Scientist: The target is a carrier domain-containing protein from Actinomycetes.
Target sequence: MTTKHLTQRQVRTWMVRRVAELLKVAPEAVSPQAVFGELGLSSLQAVQLAAELEEFTGRQISATVVYEYPTIEEAAAYAAGA
Starting nanobody, numbered sequentially along the chain: QVQLQESGGGLVQAGGSLRLSCATSTHLSSIYFLAWFRQAPGKEREFVAVLKIRRDRTDYANSVKNRFTISRDNAKNTVYLQMNSLKPEDTAVYYCAARWSRPGGSPSPNGFNWGQGTQVTVSS

Co-folded model of the target and the binder:
């Protein structure tokens, strides 16, 4: 797997869209600063998001990333290598 | 639609081992990820382990790290969960779940299924 050179902003934008799709809400309803638990992701959705984030960024991403980095902003910073 | 069938559950004494199998109805190369979850009575299903097929990478819940190992046999279209050093708190119904890939390797938006579950009971 090849690590991509993505910015935190690019990863954040991708994550907002993907979380909105998983929760079946408009992207405007997904704040990058809200805690993932407040957004309502199930544990299965968290595993799915982590696997897709790994594919998108090319970085190794733990299946528990949403608990380690509890907002989209924090997870995106981590995934982008900040 | 990919079918999943778990097997290998049973009753075992604490400290013992079991190997669970998840047989799939398709070649493993068409699967994006295969994960194990478990559900104890009165609790929500919780993540146990995942095999990310294209990356050939695994990850585990902290509670099972270094005791459980996920592996596969491509010829048999089967993913395994080897469970060592079992504890009574590992008692649960174990489910495999898989999301399959589109031909280009990206995850299918509609391609997901659960197995029916297999009971693991660890006596003290």
């Amino acid at each position: 797997m090849t690590t991509k050179h993505l910015t935190q902003r690019q990863v954040r934008t991708w994550m907002v869209r993907r979380v909105a799709e998983l929760l079946k809400v408009a992207p405007e309803a997904v704040s990058p600063q809200a805690v993932f638990g407040e957004l309502g992701l199930s544990s299965l959705q968290a595993v799915q998001l982590a696997a897709e984030l790994e594919e998108f960024t090319g970085r190794q991403i733990s299946a528990t990333v949403v608990y380690e980095y509890p907002t989209i902003e924090e997870a995106a910073a981590y995934a982008a290598g900040a | 639609q990919v079918q999943l069938q778990e097997s290998g559950g049973g009753l075992v004494q604490a400290g013992g081992s079991l190997r669970l199998s998840c047989a799939t109805s398709t070649h493993l190369s068409s699967i994006y990820f295969l994960a194990w979850f478990r559900q104890a009575p009165g609790k929500e299903r919780e993540f146990v382990a995942v095999l990310k097929i294209r990356r050939d990478r695994t990850d585990y819940a902290n509670s099972v790290k270094n005791r459980f190992t996920i592996s596969r046999d491509n010829a048999k279209n089967t993913v395994y969960l080897q469970m060592n050093s079992l504890k009574p708190e590992d008692t649960a119904v174990y489910y495999c779940a898989a999301r399959w890939s589109r031909p280009g390797g990206s995850p299918s938006p509609n391609g997901f299924n659960w197995g029916q579950g297999t009971q693991v009971t660890v006596s003290s």
Every structure and binding effect we discuss is computed, not measured. The starting design is the first parent. How would you describe the impact of Y32Q/F33S on binding?

Colleague: Negative, most likely; the predicted drop is clear but not extreme. Both residues sit in CDR1. In the parent, Tyr32 packs against the target's Glu52 and Glu55, and Phe33 against its Gln48. With Gln32 and Ser33, the model finds no placement reliable enough to read contacts from. A plausible reason is the loss of two aromatic surfaces to smaller, polar side chains, though the pair can't tell us which loss matters more. The starting design remains the parent.

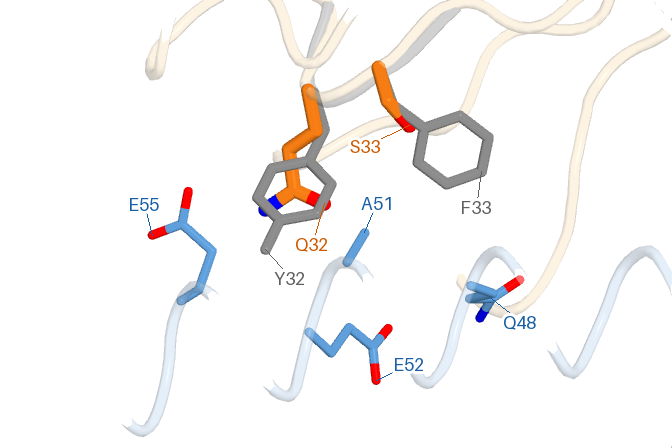
Close-up of Y32Q/F33S laid onto the parent's pose, with the old side chains in gray, the new ones in orange and the target's Gln48, Ala51, Glu52 and Glu55 in blue. Throughout, dashed lines are the polar contacts of just the one model drawn; the description keeps to bonds found in a majority of the models.

Scientist: Does the F33Y/K52Y variant show enhanced affinity over the parent?

Colleague: No, diminished, by the prediction, and again by a clear margin. Phe33 packs on the target's Gln48, while Lys52, in CDR2, forms a salt bridge with Glu54 and hydrogen-bonds to the backbone of Ile61. Neither new tyrosine gets a dependable placement. Tyrosine carries no positive charge, so the salt bridge to Glu54 can't survive, which may contribute. The change at 33 could matter just as much, and this candidate doesn't separate them. The parent is unchanged.

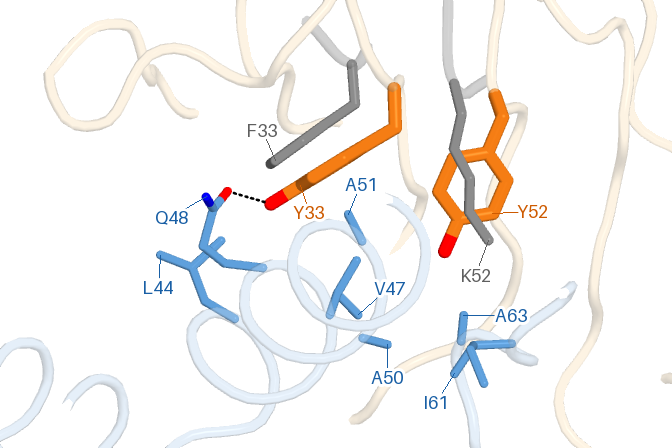
Close-up of F33Y/K52Y with the target's Leu44, Val47, Gln48, Ala50, Ala51, Ile61 and Ala63.

Scientist: Quick q: does K52L/P107L make the binder bind the target better?

Colleague: Yes, predicted binding goes up, clearly. That's awkward for simple contact counting, because Leu52 gives up the salt bridge with Glu54 and the hydrogen bond to Ile61's backbone, keeping only light contact with Ala51 and Glu54. Leu107, in CDR3, rests on the target's Glu52 just as Pro107 does. Elsewhere, Tyr32 gains packing on Ala51 and Arg57 gains a hydrogen bond to Ile61's backbone, while Arg55 no longer packs on Glu55. Perhaps Arg57 makes up for part of what Lys52 gives away. The two replacements arrive together, so neither earns the credit alone. Both carry forward into the new parent.

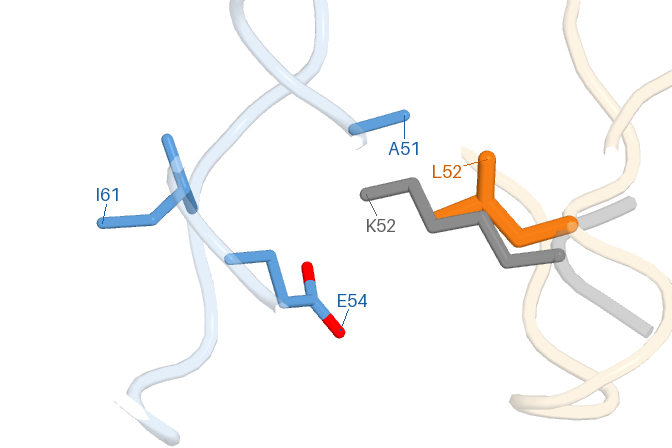
Close-up of K52L with the target's Ala51, Glu54 and Ile61.

Scientist: I'd like to know whether the Y32N/A97L variant is expected to keep, gain or lose binding to the target.

Colleague: Likely to lose binding, and by a large margin. In this parent, Tyr32 packs on the target's Ala51, Glu52 and Glu55, and hydrogen-bonds to both Glu55 and the backbone of Ala51. Ala97, in CDR3, only grazes Leu44. Neither Asn32 nor Leu97 is placed with confidence. Asparagine is too small to replace the tyrosine's aromatic surface, which probably hurts, but the bulkier Leu97 may also do harm, so the blame stays shared. The parent still carries Leu52 and Leu107, with Tyr32 and Ala97 intact.

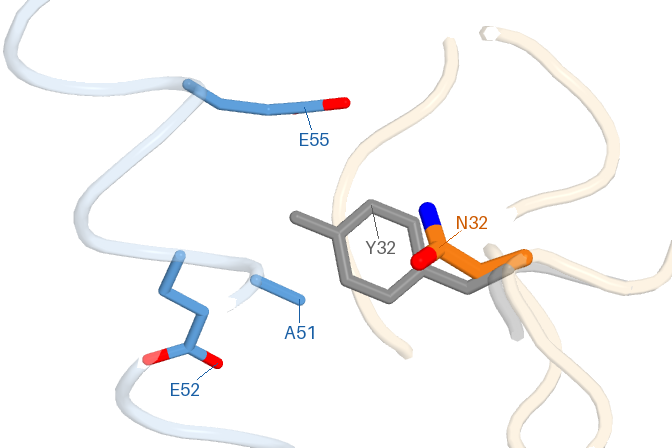
Close-up of Y32N laid onto the parent's pose, with the target's Ala51, Glu52 and Glu55.

Scientist: Tell me whether L52F leaves the binder binding the target better or worse than the parent.

Colleague: Worse, and far worse by the prediction. Leu52 makes only light contact with the target's Ala51 and Glu54, so there is little to lose on paper, yet Phe52 has no trustworthy placement at all. The likely problem is size: an aromatic ring is bulkier than leucine and may not fit this part of the interface. Leu52 stays.

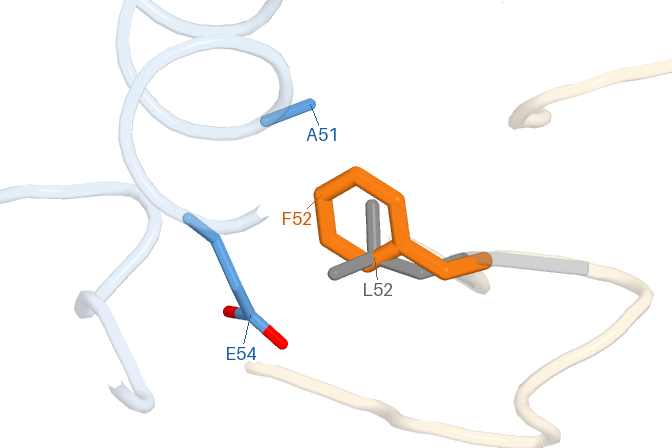
Close-up of L52F laid onto the parent's pose, with the target's Ala51 and Glu54.

Scientist: How would you describe the impact of R99I on binding?

Colleague: Positive, most likely, and clearly so. Position 99 is in CDR3, where Arg99 packs on the target's Gln48, and Ile99 does the same. Around it the changes are mixed: Phe33 picks up Ala51 and the backbone of Arg45 hydrogen-bonds to Ser43, but Tyr32 loses its packing on Ala51 and Arg54 its salt bridge with Glu55. One inference is that Gln48, being uncharged, offers arginine's charge no partner, so a greasy side chain is the cheaper one to bury there. Ile99 joins Leu52 and Leu107 in the new parent.

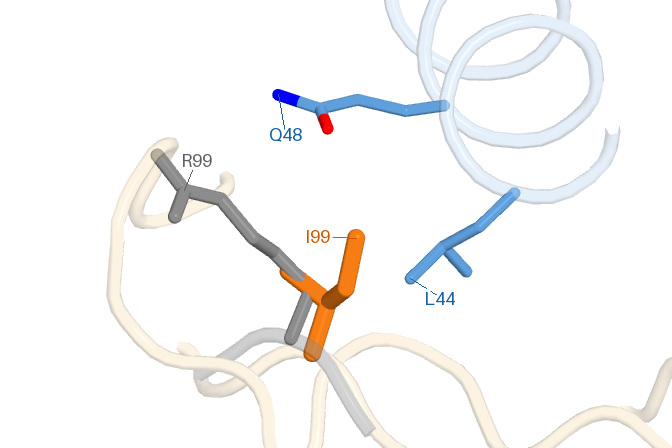
Close-up of R99I with the target's Leu44 and Gln48.

Scientist: Does the Y32K variant show enhanced affinity over this parent?

Colleague: No, diminished, according to the prediction, by a clear margin. Tyr32 now touches Ala51 and Glu55 only lightly, whereas Lys32 forms a salt bridge with the target's Glu52. Val50 also gains packing on Val47, Leu52 on Ala51 and Arg57 on Glu54. Against that, Phe33 loses Leu44, Leu107 loses Glu52, and the Arg45 backbone loses its hydrogen bond to Ser43. It seems that a new charge pair doesn't compensate for the missing aromatic ring and the contacts lost around it. Tyr32 stays in the parent.

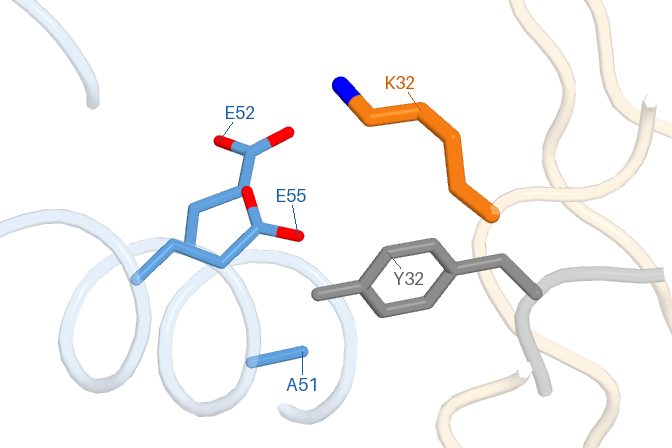
Close-up of Y32K with the target's Ala51, Glu52 and Glu55.

Scientist: Quick q: does F112E make the binder bind the target better?

Colleague: Yes, predicted binding goes up, again clearly. Phe112, in CDR3, packs on the target's Leu44, and Glu112 has no lasting contact with the target. The gains are elsewhere: Tyr32 recovers its hydrogen bond to Ala51's backbone and packs on Ala51 and Glu52. Phe33 loses Ala51, and the Arg45 backbone loses Ser43. The firmer hold of Tyr32 may account for the improvement, but nothing at position 112 itself explains it. Glu112 enters the parent alongside Leu52, Ile99 and Leu107.

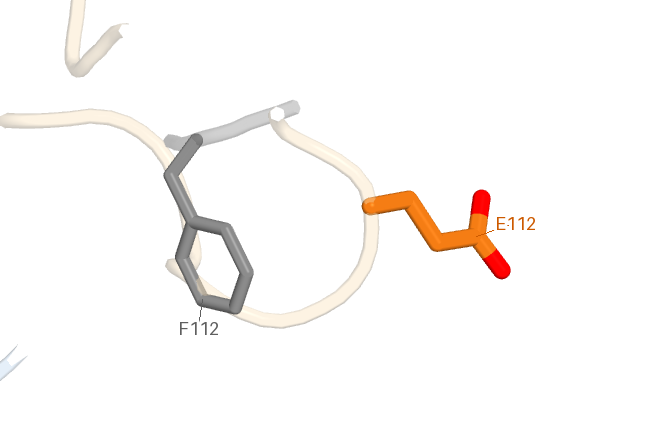
Close-up of F112E, with the old binder laid onto the new pose and no target residue close enough to be drawn.

Scientist: Is the L52Y variant expected to keep, gain or lose binding to the target?

Colleague: Likely to lose binding, by a clear margin. Leu52 lightly touches Ala51 and Glu54; Tyr52 lightly touches Ala51, Ile61 and Ala63, so its own reach is no poorer. The cost shows up next door, where Tyr32 loses its hydrogen bond to Ala51's backbone and its packing on Ala51 and Glu52. As with phenylalanine here, the bulk of an aromatic ring is a reasonable suspect. Leu52 remains in the parent.

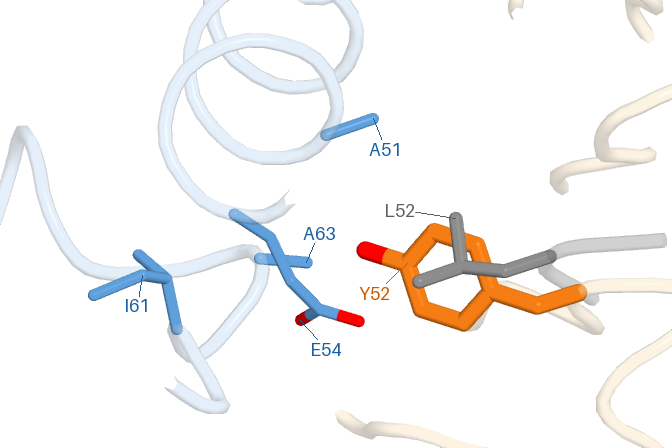
Close-up of L52Y with the target's Ala51, Glu54, Ile61 and Ala63.

Scientist: Does S106K leave the binder binding the target better or worse than the parent?

Colleague: Neither; predicted binding looks about equal. Ser106 lies in CDR3 without any lasting contact with the target, and Lys106 finds none either. The added positive charge apparently has no partner within steady reach. The parent keeps Ser106.

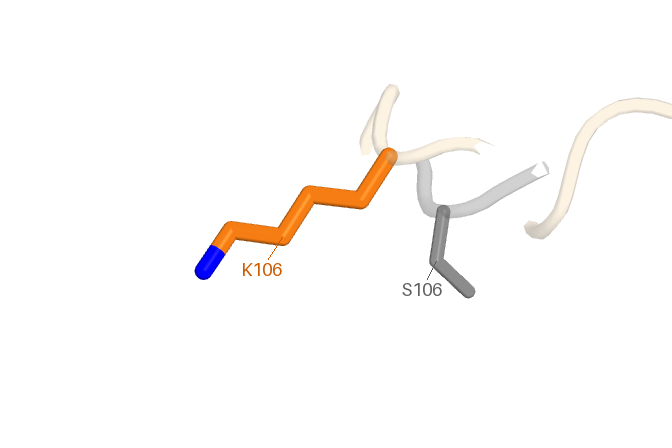
Close-up of S106K, with no target residue close enough to be drawn.

Scientist: How would you describe the impact of P109K on binding?

Colleague: Negligible, most likely. Pro109 is another CDR3 residue with no steady contact with the target, and Lys109 doesn't establish one. With nothing lost and nothing gained at this position, a flat prediction makes sense. Pro109 stays.

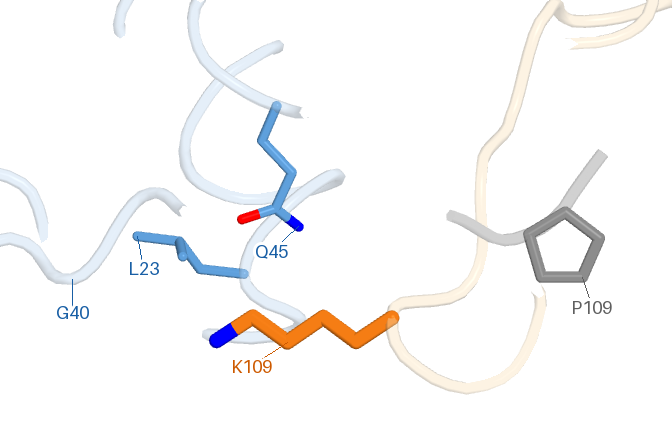
Close-up of P109K, with the old binder laid onto the new pose and the target's Leu23, Gly40 and Gln45.

Scientist: Does the R57L variant show enhanced affinity over the parent?

Colleague: No, diminished, and the predicted loss is large. Arg57, in CDR2, does three jobs: it forms a salt bridge with the target's Glu54, packs on Gln60 and hydrogen-bonds to the backbone of Ile61. Leu57 has no confident placement. Leucine has neither the charge nor the hydrogen-bonding groups to do that work, which probably explains much of the fall. Arg57 stays in the parent.

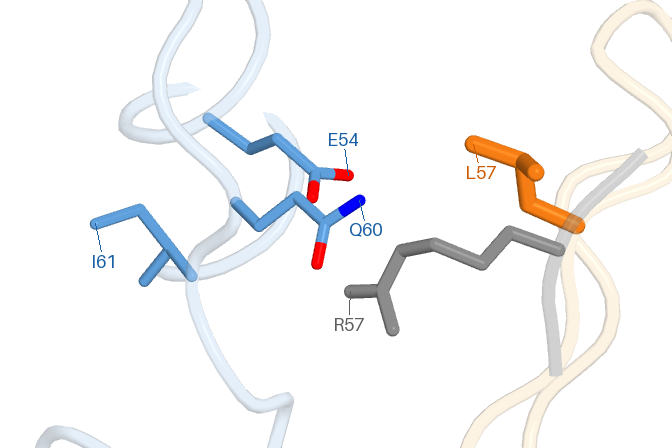
Close-up of R57L with the target's Glu54, Gln60 and Ile61.

Scientist: Quick q: does N110E make the binder bind the target better?

Colleague: No, predicted binding stays about the same. Asn110, in CDR3, has no steady contact with the target, and neither does Glu110. The new negative charge seems to meet nothing that would reward or punish it. The parent keeps Asn110.

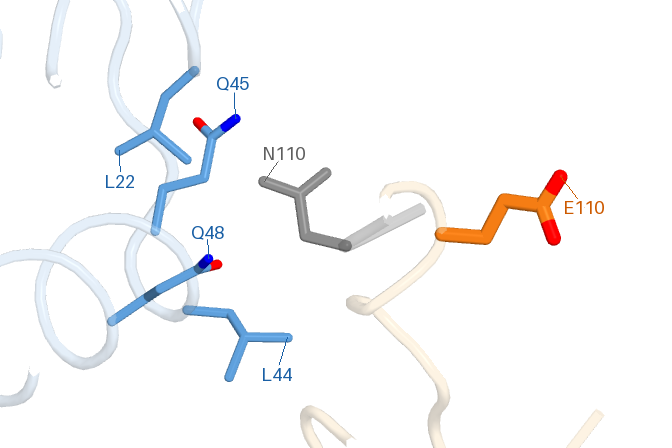
Close-up of N110E with the target's Leu22, Leu44, Gln45 and Gln48.

Scientist: Is L107F expected to keep, gain or lose binding to the target?

Colleague: Likely to keep it, with no meaningful change either way. Leu107 packs on the target's Glu52, while Phe107 touches the same residue only lightly. Both side chains are hydrophobic, and the larger ring evidently wins no extra contact. Leu107 stays.

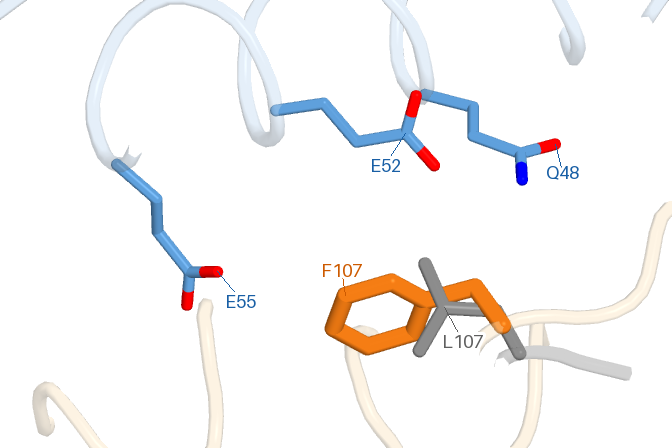
Close-up of L107F with the target's Gln48, Glu52 and Glu55.

Scientist: Tell me whether F33Y, on its own this time, leaves the binder binding the target better or worse than the parent.

Colleague: Worse, by a large predicted margin. Phe33 packs on the target's Leu44, Val47 and Gln48. Tyr33 keeps Gln48, adds a hydrogen bond to its backbone and reaches Ala51, but loses Leu44 and Val47. Tyr32 also loses its packing on Glu52. Tyrosine's added hydroxyl is polar, and probably sits poorly where phenylalanine meets greasy leucine and valine. This candidate isolates the replacement that came paired with K52Y earlier, and suggests it can do harm alone. Phe33 stays in the parent.

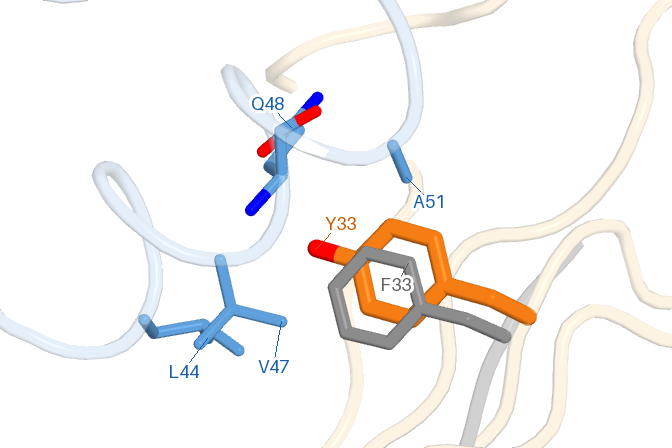
Close-up of F33Y with the target's Leu44, Val47, Gln48 and Ala51.

Scientist: How would you describe the impact of G105D/P109K on binding?

Colleague: Negligible, most likely. Neither CDR3 residue has a steady contact in the parent. Asp105 now brushes the target's Arg18, and Lys109 brushes Gly40 and Gln45, while Arg54 loses its salt bridge with Glu55. The faint new contacts and the lost salt bridge may roughly cancel. The parent keeps Gly105 and Pro109.

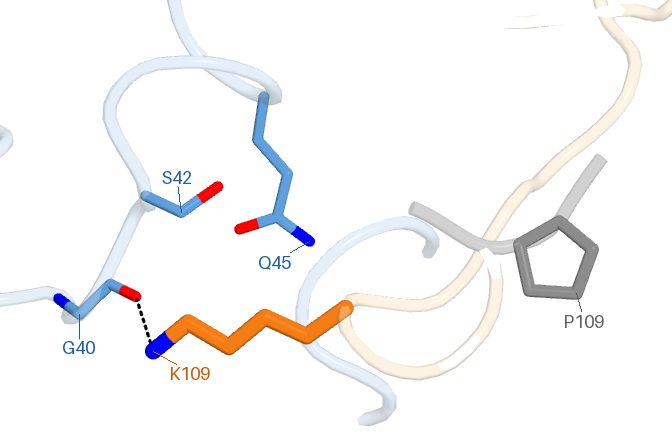
Close-up of P109K, with the old binder laid onto the new pose and the target's Gly40, Ser42 and Gln45.

Scientist: Does the Y32Q variant, without the change at 33, show enhanced affinity over the parent?

Colleague: No, diminished, by a clear predicted margin. Tyr32 packs on Ala51, Glu52 and Glu55, with hydrogen bonds to Glu55 and to Ala51's backbone. Gln32 manages only a light touch on Glu52. Glutamine is polar but has no aromatic ring, so polarity alone seems insufficient here. Tyr32 stays, and the parent is unchanged.

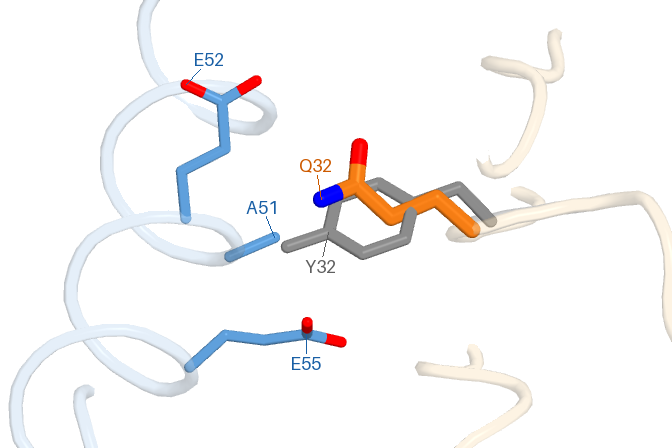
Close-up of Y32Q with the target's Ala51, Glu52 and Glu55.

Scientist: Which design is the overall best, and how does it compare with the start?

Colleague: It is the parent that F112E produced, carrying K52L, P107L, R99I and F112E. It is predicted to bind far better than the starting design, and its modelled interface is confident.
Final design: QVQLQESGGGLVQAGGSLRLSCATSTHLSSIYFLAWFRQAPGKEREFVAVLLIRRDRTDYANSVKNRFTISRDNAKNTVYLQMNSLKPEDTAVYYCAAIWSRPGGSLSPNGENWGQGTQVTVSS

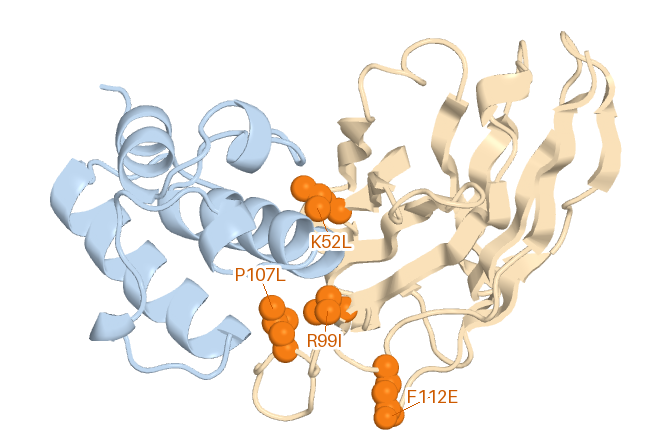
The whole final complex, with the target in pale blue, the binder in pale orange and the side chains that differ from the start as orange spheres.

Scientist: So what does this target want from a binder?

Colleague: The predictions favor a binder that covers the helical stretch from Ser43 to Glu55 and the loop from Gln60 to Thr64.

In CDR1, they favor tyrosine at 32, against Ala51, Glu52 and Glu55. Lysine and glutamine each do worse alone, and asparagine does much worse in a pair. Position 33 calls for phenylalanine against Leu44, Val47 and Gln48; even tyrosine is costly.

In CDR2, Arg57 looks essential among the positions tested, since it serves Glu54, Gln60 and Ile61 together. At 52, leucine beats phenylalanine and tyrosine, so aromatic bulk is best avoided. Its advantage over lysine is less certain, because that gain came with P107L.

In CDR3, isoleucine is favored over arginine against Gln48 at 99. Position 107 accepts leucine or phenylalanine beside Glu52. Glutamate is favored over phenylalanine at 112, for reasons its own contacts don't show. Charges added at 106, 109 and 110 change little, as does the pair at 105 and 109, so those positions offer little leverage with the changes tried.

Phe37, Phe47, Val50, Arg55, Asp59 and Trp114 also touch the target in the final model. None was varied, so keeping them is the cautious choice, not a tested lesson.